Side-chain edits in a minibinder against the killer suppression protein HigA

Target, HigA from Parasutterella: MQVEYATVYLEQLCTDQRRAQAELGQHCARKLYTYLDSLKDAPSMEDVPPLGHLHVLTGDRAGQMAFKLDKKMRLVFSVRLPETGVCGLKEREKLVTIICVEYIGNYHD

Starting binder, 78 residues in three helices: SESKEEKIAEALLKEAEELIKKIKSTNDEEEIKKYRQEFYIFMFLVINFVKKHGLEELMKKVEEIIKTVQEIFDKEDD

Here is the predicted structure of the unmutated complex.
Amino acid sequence: MQVEYATVYLEQLCTDQRRAQAELGQHCARKLYTYLDSLKDAPSMEDVPPLGHLHVLTGDRAGQMAFKLDKKMRLVFSVRLPETGVCGLKEREKLVTIICVEYIGNYHD
Amino acid sequence: SESKEEKIAEALLKEAEELIKKIKSTNDEEEIKKYRQEFYIFMFLVINFVKKHGLEELMKKVEEIIKTVQEIFDKEDD
């Protein structure tokens, strides 16, 4: 899938593994890059393997999704639907081909 | 009186309940992981639909369903 980034800082974390290690620690950085590679390799959300305890967020980030990097650390991203996305519900996962990284850090979900 | 959007959201929530039943009906860890991911991707679509149309009462119900299922999955992770 196409991966976009909400800020330059998030892009730097997701494209410079040494910076991710320095900012997040070696364990969280390794998981971050494993999950990012899985997202980039998948043609659509249907093709994402069930890793990293993928879940949907509520409250202030309602409708965004997250992977667990650590007990407290999350990779938070939004999913872009087509503006004409009035397809059948069973095919909705195939319509998701672009994600945007929204937040990486401690998050209480 | 229910709007068209409210009827659509209620039908989507009923489909979400069927996924929950599938999760509860299996002991296969790989099936549970598959249904869990399918459920969260589906609920992402539901919550965004409800949010787009300003269906505040249904938003509360959607968030409660998500929290209930997250508690089930957290127990399995422990």

The site on the target includes strand residues His55, Val56, Gly63, Met65 and Val79, loops bearing Val48 to Leu51, Thr58, Gly59 and Ala62, and a helical stretch from Leu89 to Glu93. All structures and outcomes here are computational predictions, and no affinity is measured. Each step edits the parent sequence, the best binder so far, and is compared with it. Edits are discarded unless stated otherwise. The starting binder has no reliable placement on the target.

Step 1. F44H in helix 2 and D77G in helix 3 are disfavored by the calculation. Neither parent nor variant docks convincingly, so contacts cannot explain the difference.

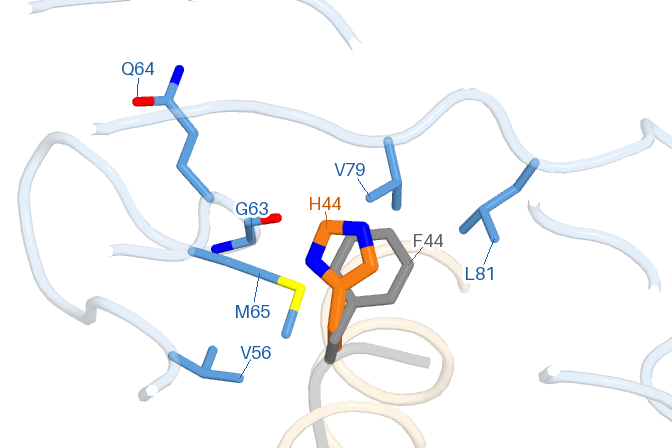
F44H near target Val56, Met65 and Val79, with the old side chain gray, the new one orange and target residues blue. Here and below, any dashes link polar atoms that lie close in one sampled model; the text goes by what most predictions agree on, which may be fewer bonds.

Step 2. E63Q leaves predicted affinity about the same. It removes a negative charge from helix 3 with little change in shape, and the binder's position remains uncertain.

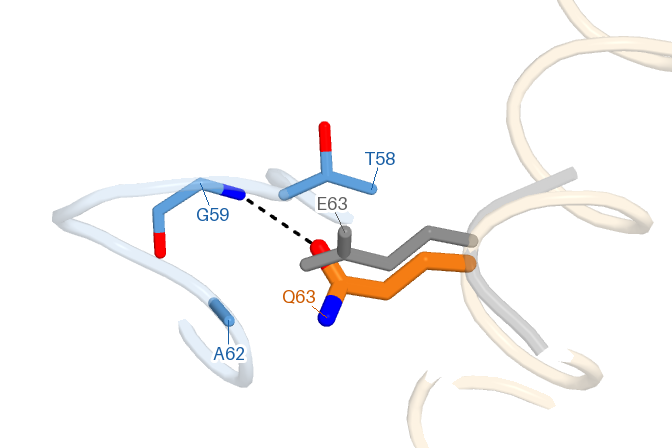
E63Q with target Thr58, Gly59 and Ala62.

Step 3. With L12F, I47K and I66V, one edit in each helix, predicted affinity falls. There is still no dependable model of the complex, and the three effects cannot be separated.

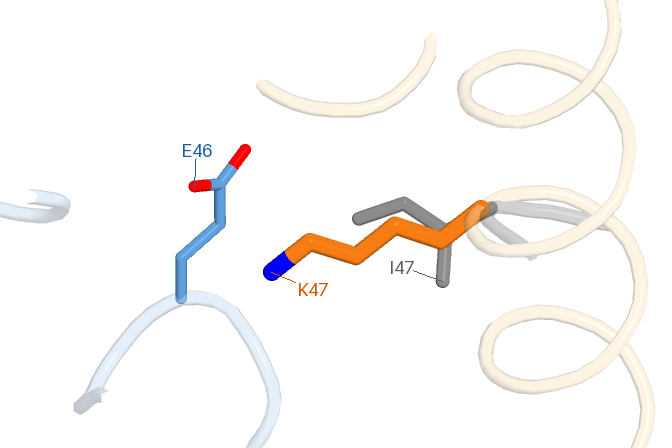
I47K near target Glu46, with the old binder laid onto the new pose.

Step 4. F42Y and D77E make no appreciable difference to the prediction. Both are conservative, adding a hydroxyl in helix 2 and lengthening an acid in helix 3, and neither brings the binder into a defined position.

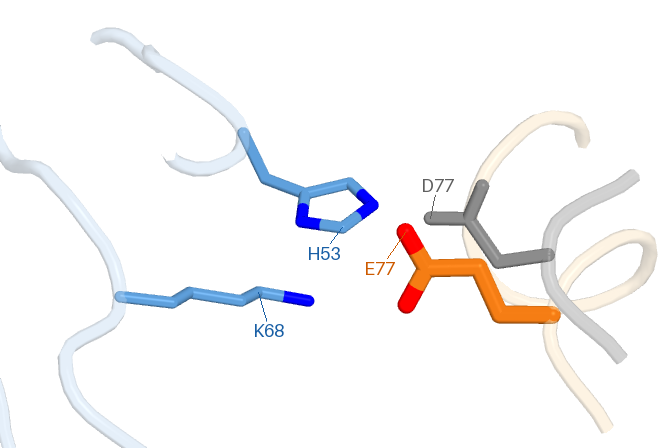
D77E with target His53 and Lys68.

Step 5. Y40H raises predicted affinity sharply and gives the new parent sequence. The binder now docks in a defined way, with its His40, in helix 2, lying against target His55 and hydrogen-bonding to the backbone of target Val56. The compact imidazole probably reaches this strand backbone at a distance and angle that the longer tyrosine cannot adopt.

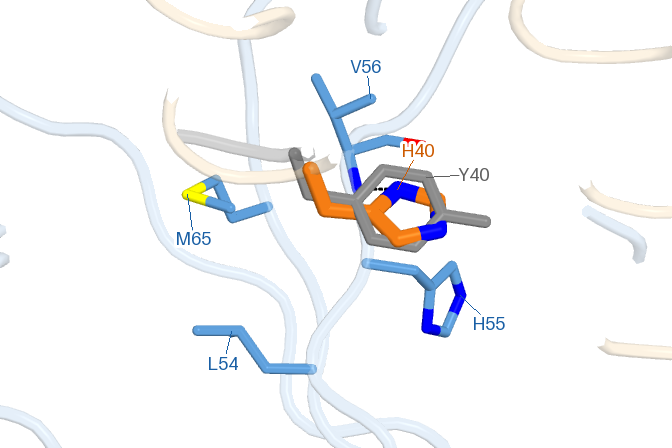
Y40H with target Leu54, His55, Val56 and Met65.

Step 6. I41Y with F44Q makes the binder far less likely to bind, by the model. In the parent, these helix 2 residues cover a largely nonpolar surface: Ile41 meets target Met45, Leu54 and Glu93, and Phe44 meets target Val56, Met65, Val79 and Val96. The variant loses its defined placement. Crowding by tyrosine or burial of the polar glutamine could each be responsible.

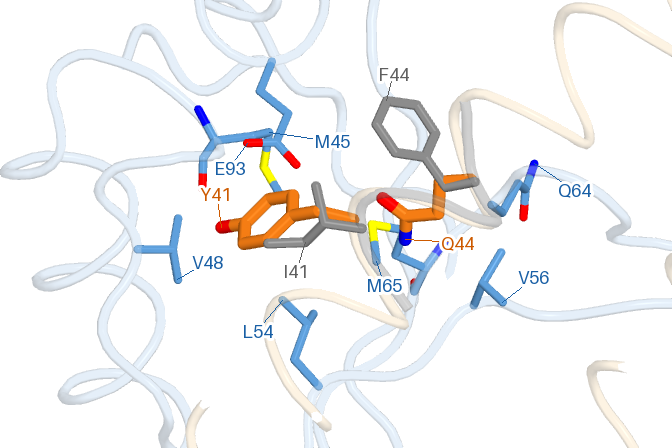
I41Y and F44Q near target Met45, Leu54, Val56 and Met65, with the variant laid onto the earlier design's pose.

Step 7. Predicted affinity falls with E63H. Binder Glu63, in helix 3, rests against target Thr58 and hydrogen-bonds to the backbone of target Gly59. Histidine keeps the first contact but loses the second, suggesting that its shorter, stiffer side chain cannot present a polar group to this loop.

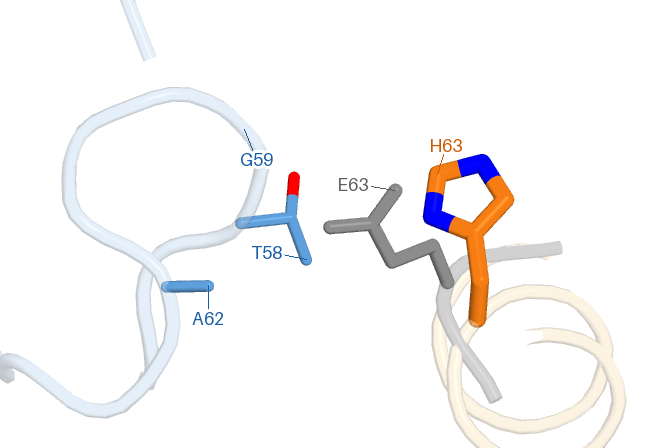
E63H with target Thr58, Gly59 and Ala62.

Step 8. I66M and D74Q, both in helix 3, are strongly disfavored by the calculation. Binder Met66 touches target Val56 and Thr58 as isoleucine does, while Gln74 loses the aspartate's contact with target His53. Binder Ile47 gains target Val56, but binder Glu63 loses both Thr58 and its hydrogen bond to Gly59 on the target. The longer methionine may push the helix off this loop, although its effect is not isolated.

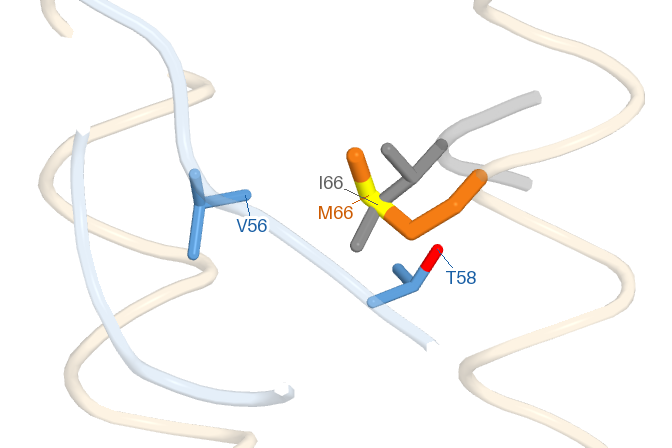
I66M with target Val56 and Thr58.

Step 9. K51F causes a large fall in predicted affinity. Binder Lys51, late in helix 2, hydrogen-bonds to the backbone of target Ala62, whereas phenylalanine has no side-chain donor and finds no lasting contact. Binder Glu63 also loses its bond to target Gly59, and binder Phe44 trades target Val96 for Gly63. The lysine thus appears to help hold the binder against this loop.

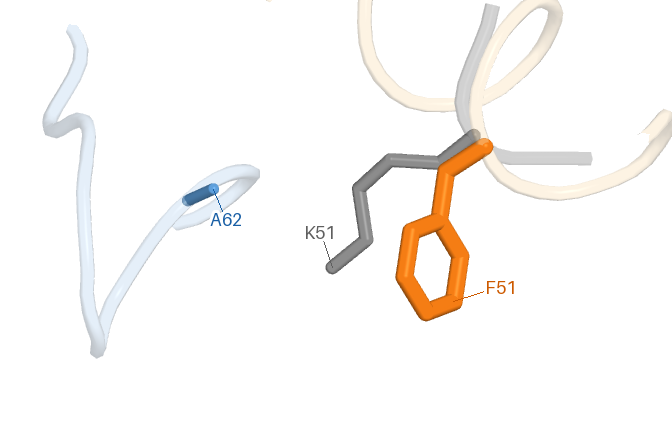
K51F with target Ala62.

Step 10. K33W, F44L and I47R, all in helix 2, leave the binder much less likely to bind, by the model. In the parent, Lys33 only grazes target Pro50, Phe44 covers the nonpolar patch around target Val56 and Met65, and Ile47 lies against target Ala62 and Gly63. The variant can no longer be placed reliably. A long, charged arginine may fit poorly so close to the target backbone, but the other edits could also contribute.

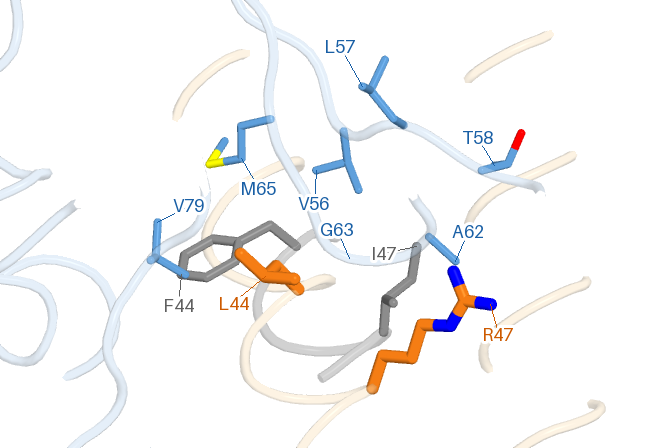
F44L and I47R with target Val56, Ala62, Gly63, Met65 and Val79.

Step 11. L12M in helix 1 is favored by the calculation and is carried forward. Neither leucine nor methionine makes a persistent target contact at this stage, though a salt bridge appears between binder Glu38 and target Lys90. The benefit may be indirect, and the contacts do not establish its cause.

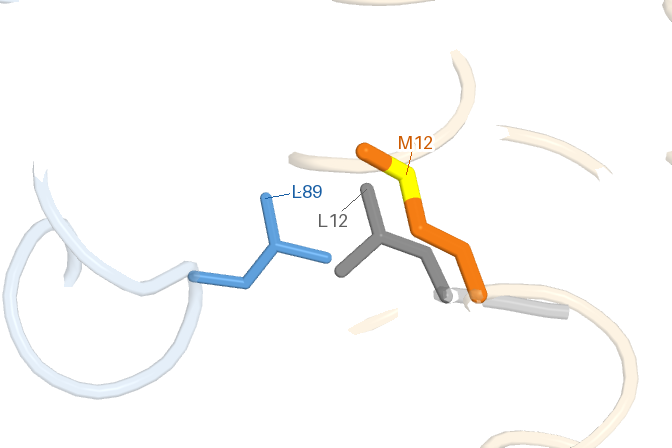
L12M with target Leu89.

Step 12. With Q37L and F42Y in helix 2, predicted affinity falls steeply. In the parent, Gln37 hydrogen-bonds to the backbone of target Val48 and Pro49 and nestles against target Pro50 and Leu54, while Phe42 touches target Leu89. The variant has no dependable pose. Leucine cannot make the amide's hydrogen bonds, which is a plausible cause, but the tyrosine may share in the loss.

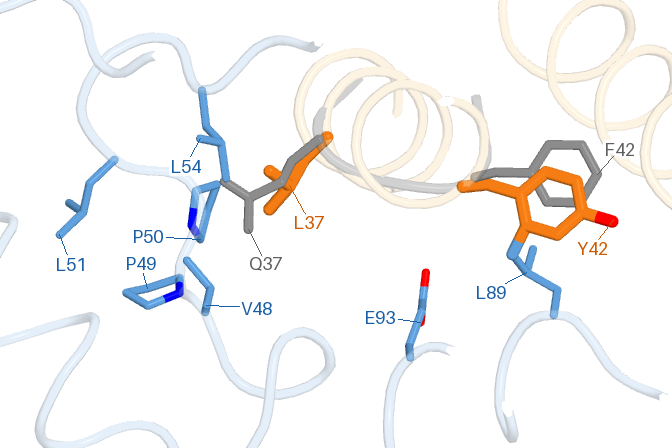
Q37L and F42Y with target Val48, Pro49, Pro50, Leu54 and Leu89.

Step 13. M12W leaves the prediction essentially unchanged. The large indole reaches from helix 1 to target Leu89 and Arg92, where the parent's methionine has no lasting contact. There seems to be room for bulk here, but the extra contact brings no computed gain.

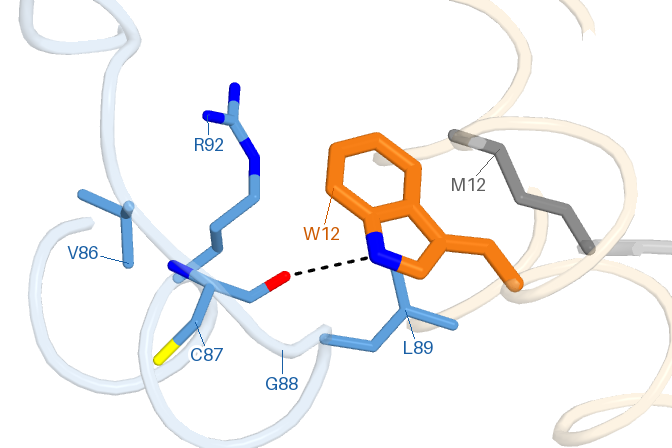
M12W with target Gly88, Leu89 and Arg92.

Step 14. E38K neither raises nor lowers predicted affinity appreciably. The charge reversal in helix 2 replaces the salt bridge to target Lys90 with a glancing contact to target Glu93, and binder Phe44 gains target Gly63. The bridge therefore seems dispensable, and is unlikely to account for the gain in step 11.

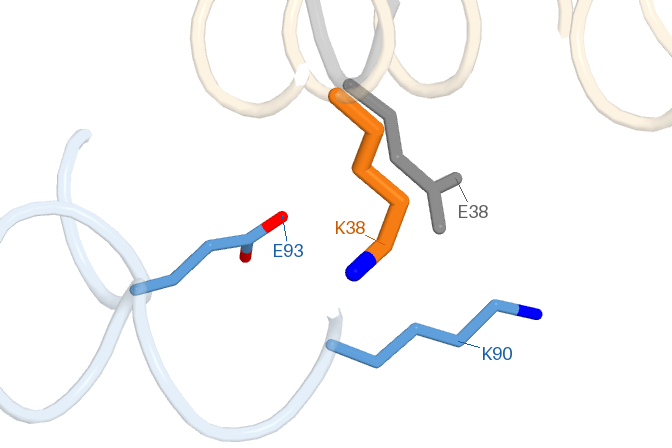
E38K with target Lys90 and Glu93.

Step 15. I66V and D78Q raise predicted affinity, and both enter the parent sequence. Binder Val66, one carbon smaller, keeps target Val56 and Thr58. In the binder's tail, Asp78 brushes target Lys68 and Lys71, and glutamine brushes only Lys71. Elsewhere, binder Glu15 gains contact with target Leu89 and a hydrogen bond to its backbone, although binder Glu38 nears the like-charged target Glu93 and binder Phe44 loses target Leu81. A small shift in the binder's seating may explain the gain, which cannot be assigned to either edit.

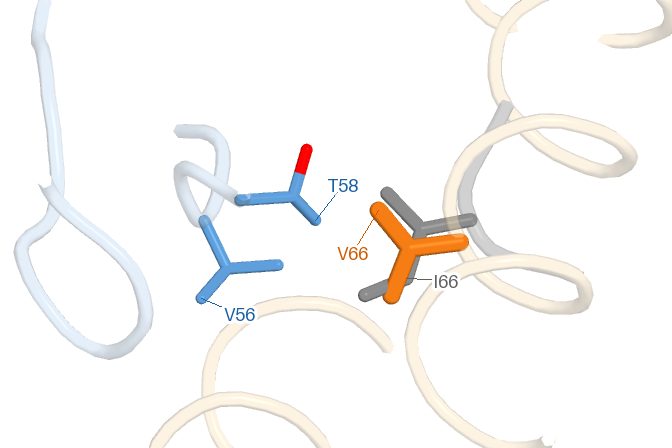
I66V with target Val56 and Thr58.

Step 16. F42Y on its own is disfavored by the calculation. The binder's tyrosine meets target Leu89 and Lys90 just as phenylalanine does, and its hydroxyl gains no hydrogen bond to the target. Binder Phe44 exchanges target Val96 for Gly63, and binder Asp77 loses target His55. In this parent, the hydroxyl may disturb the fit without adding a partner.

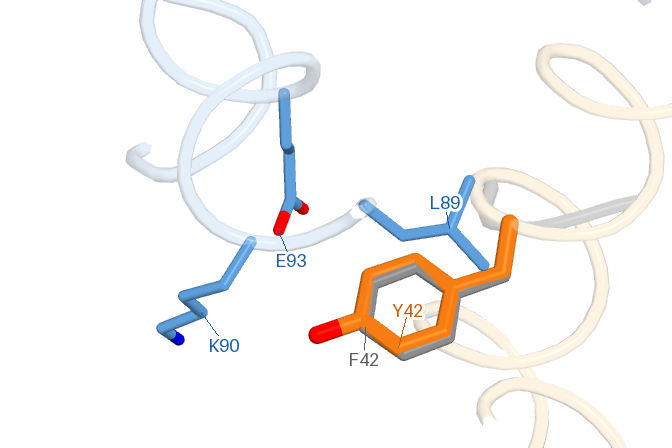
F42Y with target Leu89, Lys90 and Glu93.

Step 17. F42Y, F44A and E63Q together make the binder more likely to bind, by the model, and all three are retained. Binder Tyr42 adds target Glu93 to Leu89 and Lys90. Binder Ala44 keeps target Val56 and Met65 but gives up Val79 and Val96, while Gln63 preserves the glutamate's contacts with target Thr58 and Gly59.

Binder Glu15 gains a hydrogen bond to the backbone of target Lys90, and binder Ile41 and Lys67 reach target Met65 and Thr58, respectively. The Glu38 salt bridge is lost, as are the contacts of binder Lys51 and Asp77 with target Ala62 and His55, although Lys51 still bonds to the Ala62 backbone. Because F42Y alone is disfavored in the same parent, the gain requires at least one of its companions. Removing the ring at binder position 44 may let helix 2 settle differently.

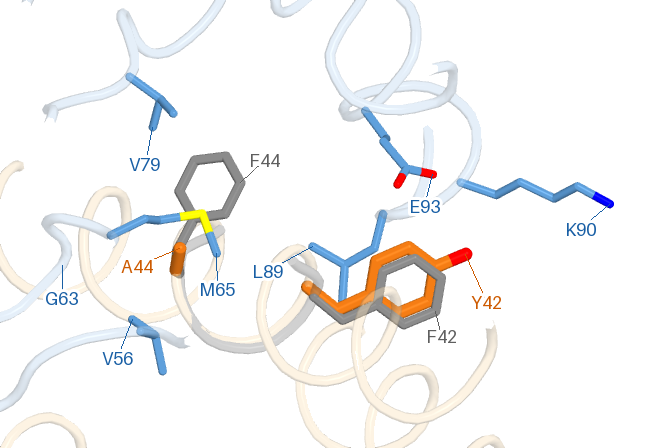
F44A and F42Y with target Val56, Met65, Val79, Leu89, Lys90 and Glu93.

Step 18. K22A, V46L and Q70H, one in each helix, lower predicted affinity. Binder position 22 has no stable target contact before or after. Leu46 loses the valine's contact with target Leu89, and His70 loses the glutamine's light touch on target His55. Binder Leu45 gains target Val96, but binder Met12, which by now reaches target Leu89, loses it. Binder Glu15 loses both Leu89 and its bond to Lys90 on the target. The losses cluster around target Leu89, which points to V46L without isolating it.

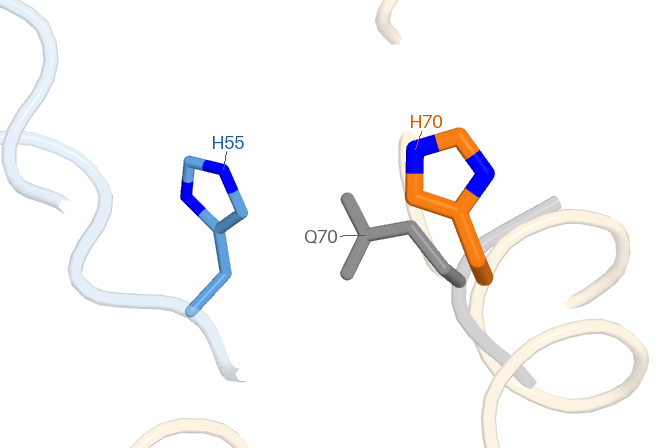
Q70H with target His55.

Step 19. Predicted affinity holds roughly level with K67E. Glutamate in helix 3 keeps the lysine's contact with target Thr58 and adds a hydrogen bond to it. Binder His40 gains contact with target Val56, and binder Phe49 replaces Asn48 against target Leu81. The new bond may do little more than replace bonds to water.

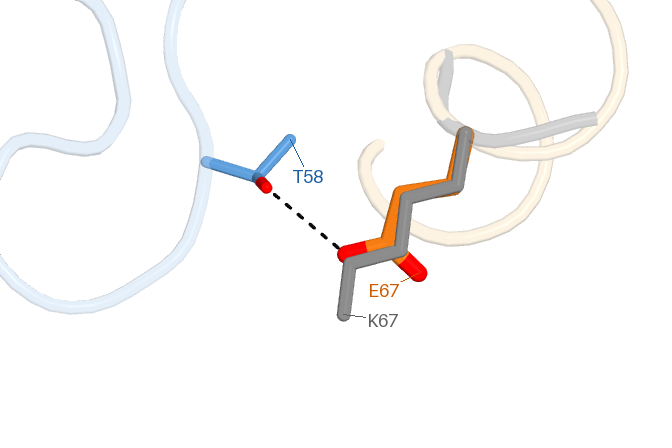
K67E with target Thr58.

The best design is that of step 17, carrying L12M, Y40H, F42Y, F44A, E63Q, I66V and D78Q. Its modelled interface is well defined, and its predicted affinity is far above that of the start.

Final binder: SESKEEKIAEAMLKEAEELIKKIKSTNDEEEIKKYRQEFHIYMALVINFVKKHGLEELMKKVQEIVKTVQEIFDKEDQ

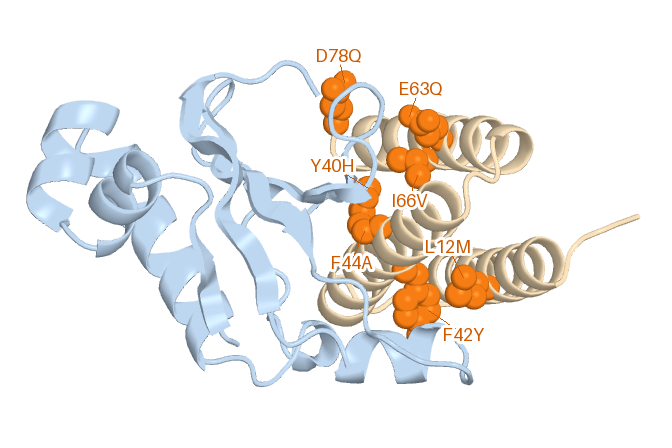
The final complex, with the target pale blue, the binder pale orange and side chains that differ from the start as orange spheres.

Against HigA, the predictions favor a nonpolar face on helix 2, flanked by polar side chains that reach the target's backbone. The best-supported choices are histidine at binder position 40, bonding to target Val56, and lysine at 51, bonding to target Ala62. Glutamate or glutamine at binder position 63 reaches target Gly59. Binder Gln37, Asn48 and Glu15 make further backbone bonds, though none is tested alone.

On the nonpolar face, binder Ile41, Ala44 and Val66 cover the patch around target Leu54, Val56 and Met65, and binder Ile47 lies against target Ala62 and Gly63. Binder Met12, Tyr42, Leu45 and Val46 surround target Leu89. Alanine at 44 and valine at 66 are favored only within combinations, as is tyrosine at 42, which is disfavored alone.

The predictions argue against tyrosine at binder position 40, phenylalanine at 51 and histidine at 63. With less certainty, they also disfavor leucine at 37, polar residues at 44, charged ones at 47, and larger side chains at 41, 46 and 66. Reversing the charge at binder position 38 or 67, or enlarging Met12 to tryptophan, brings no computed advantage.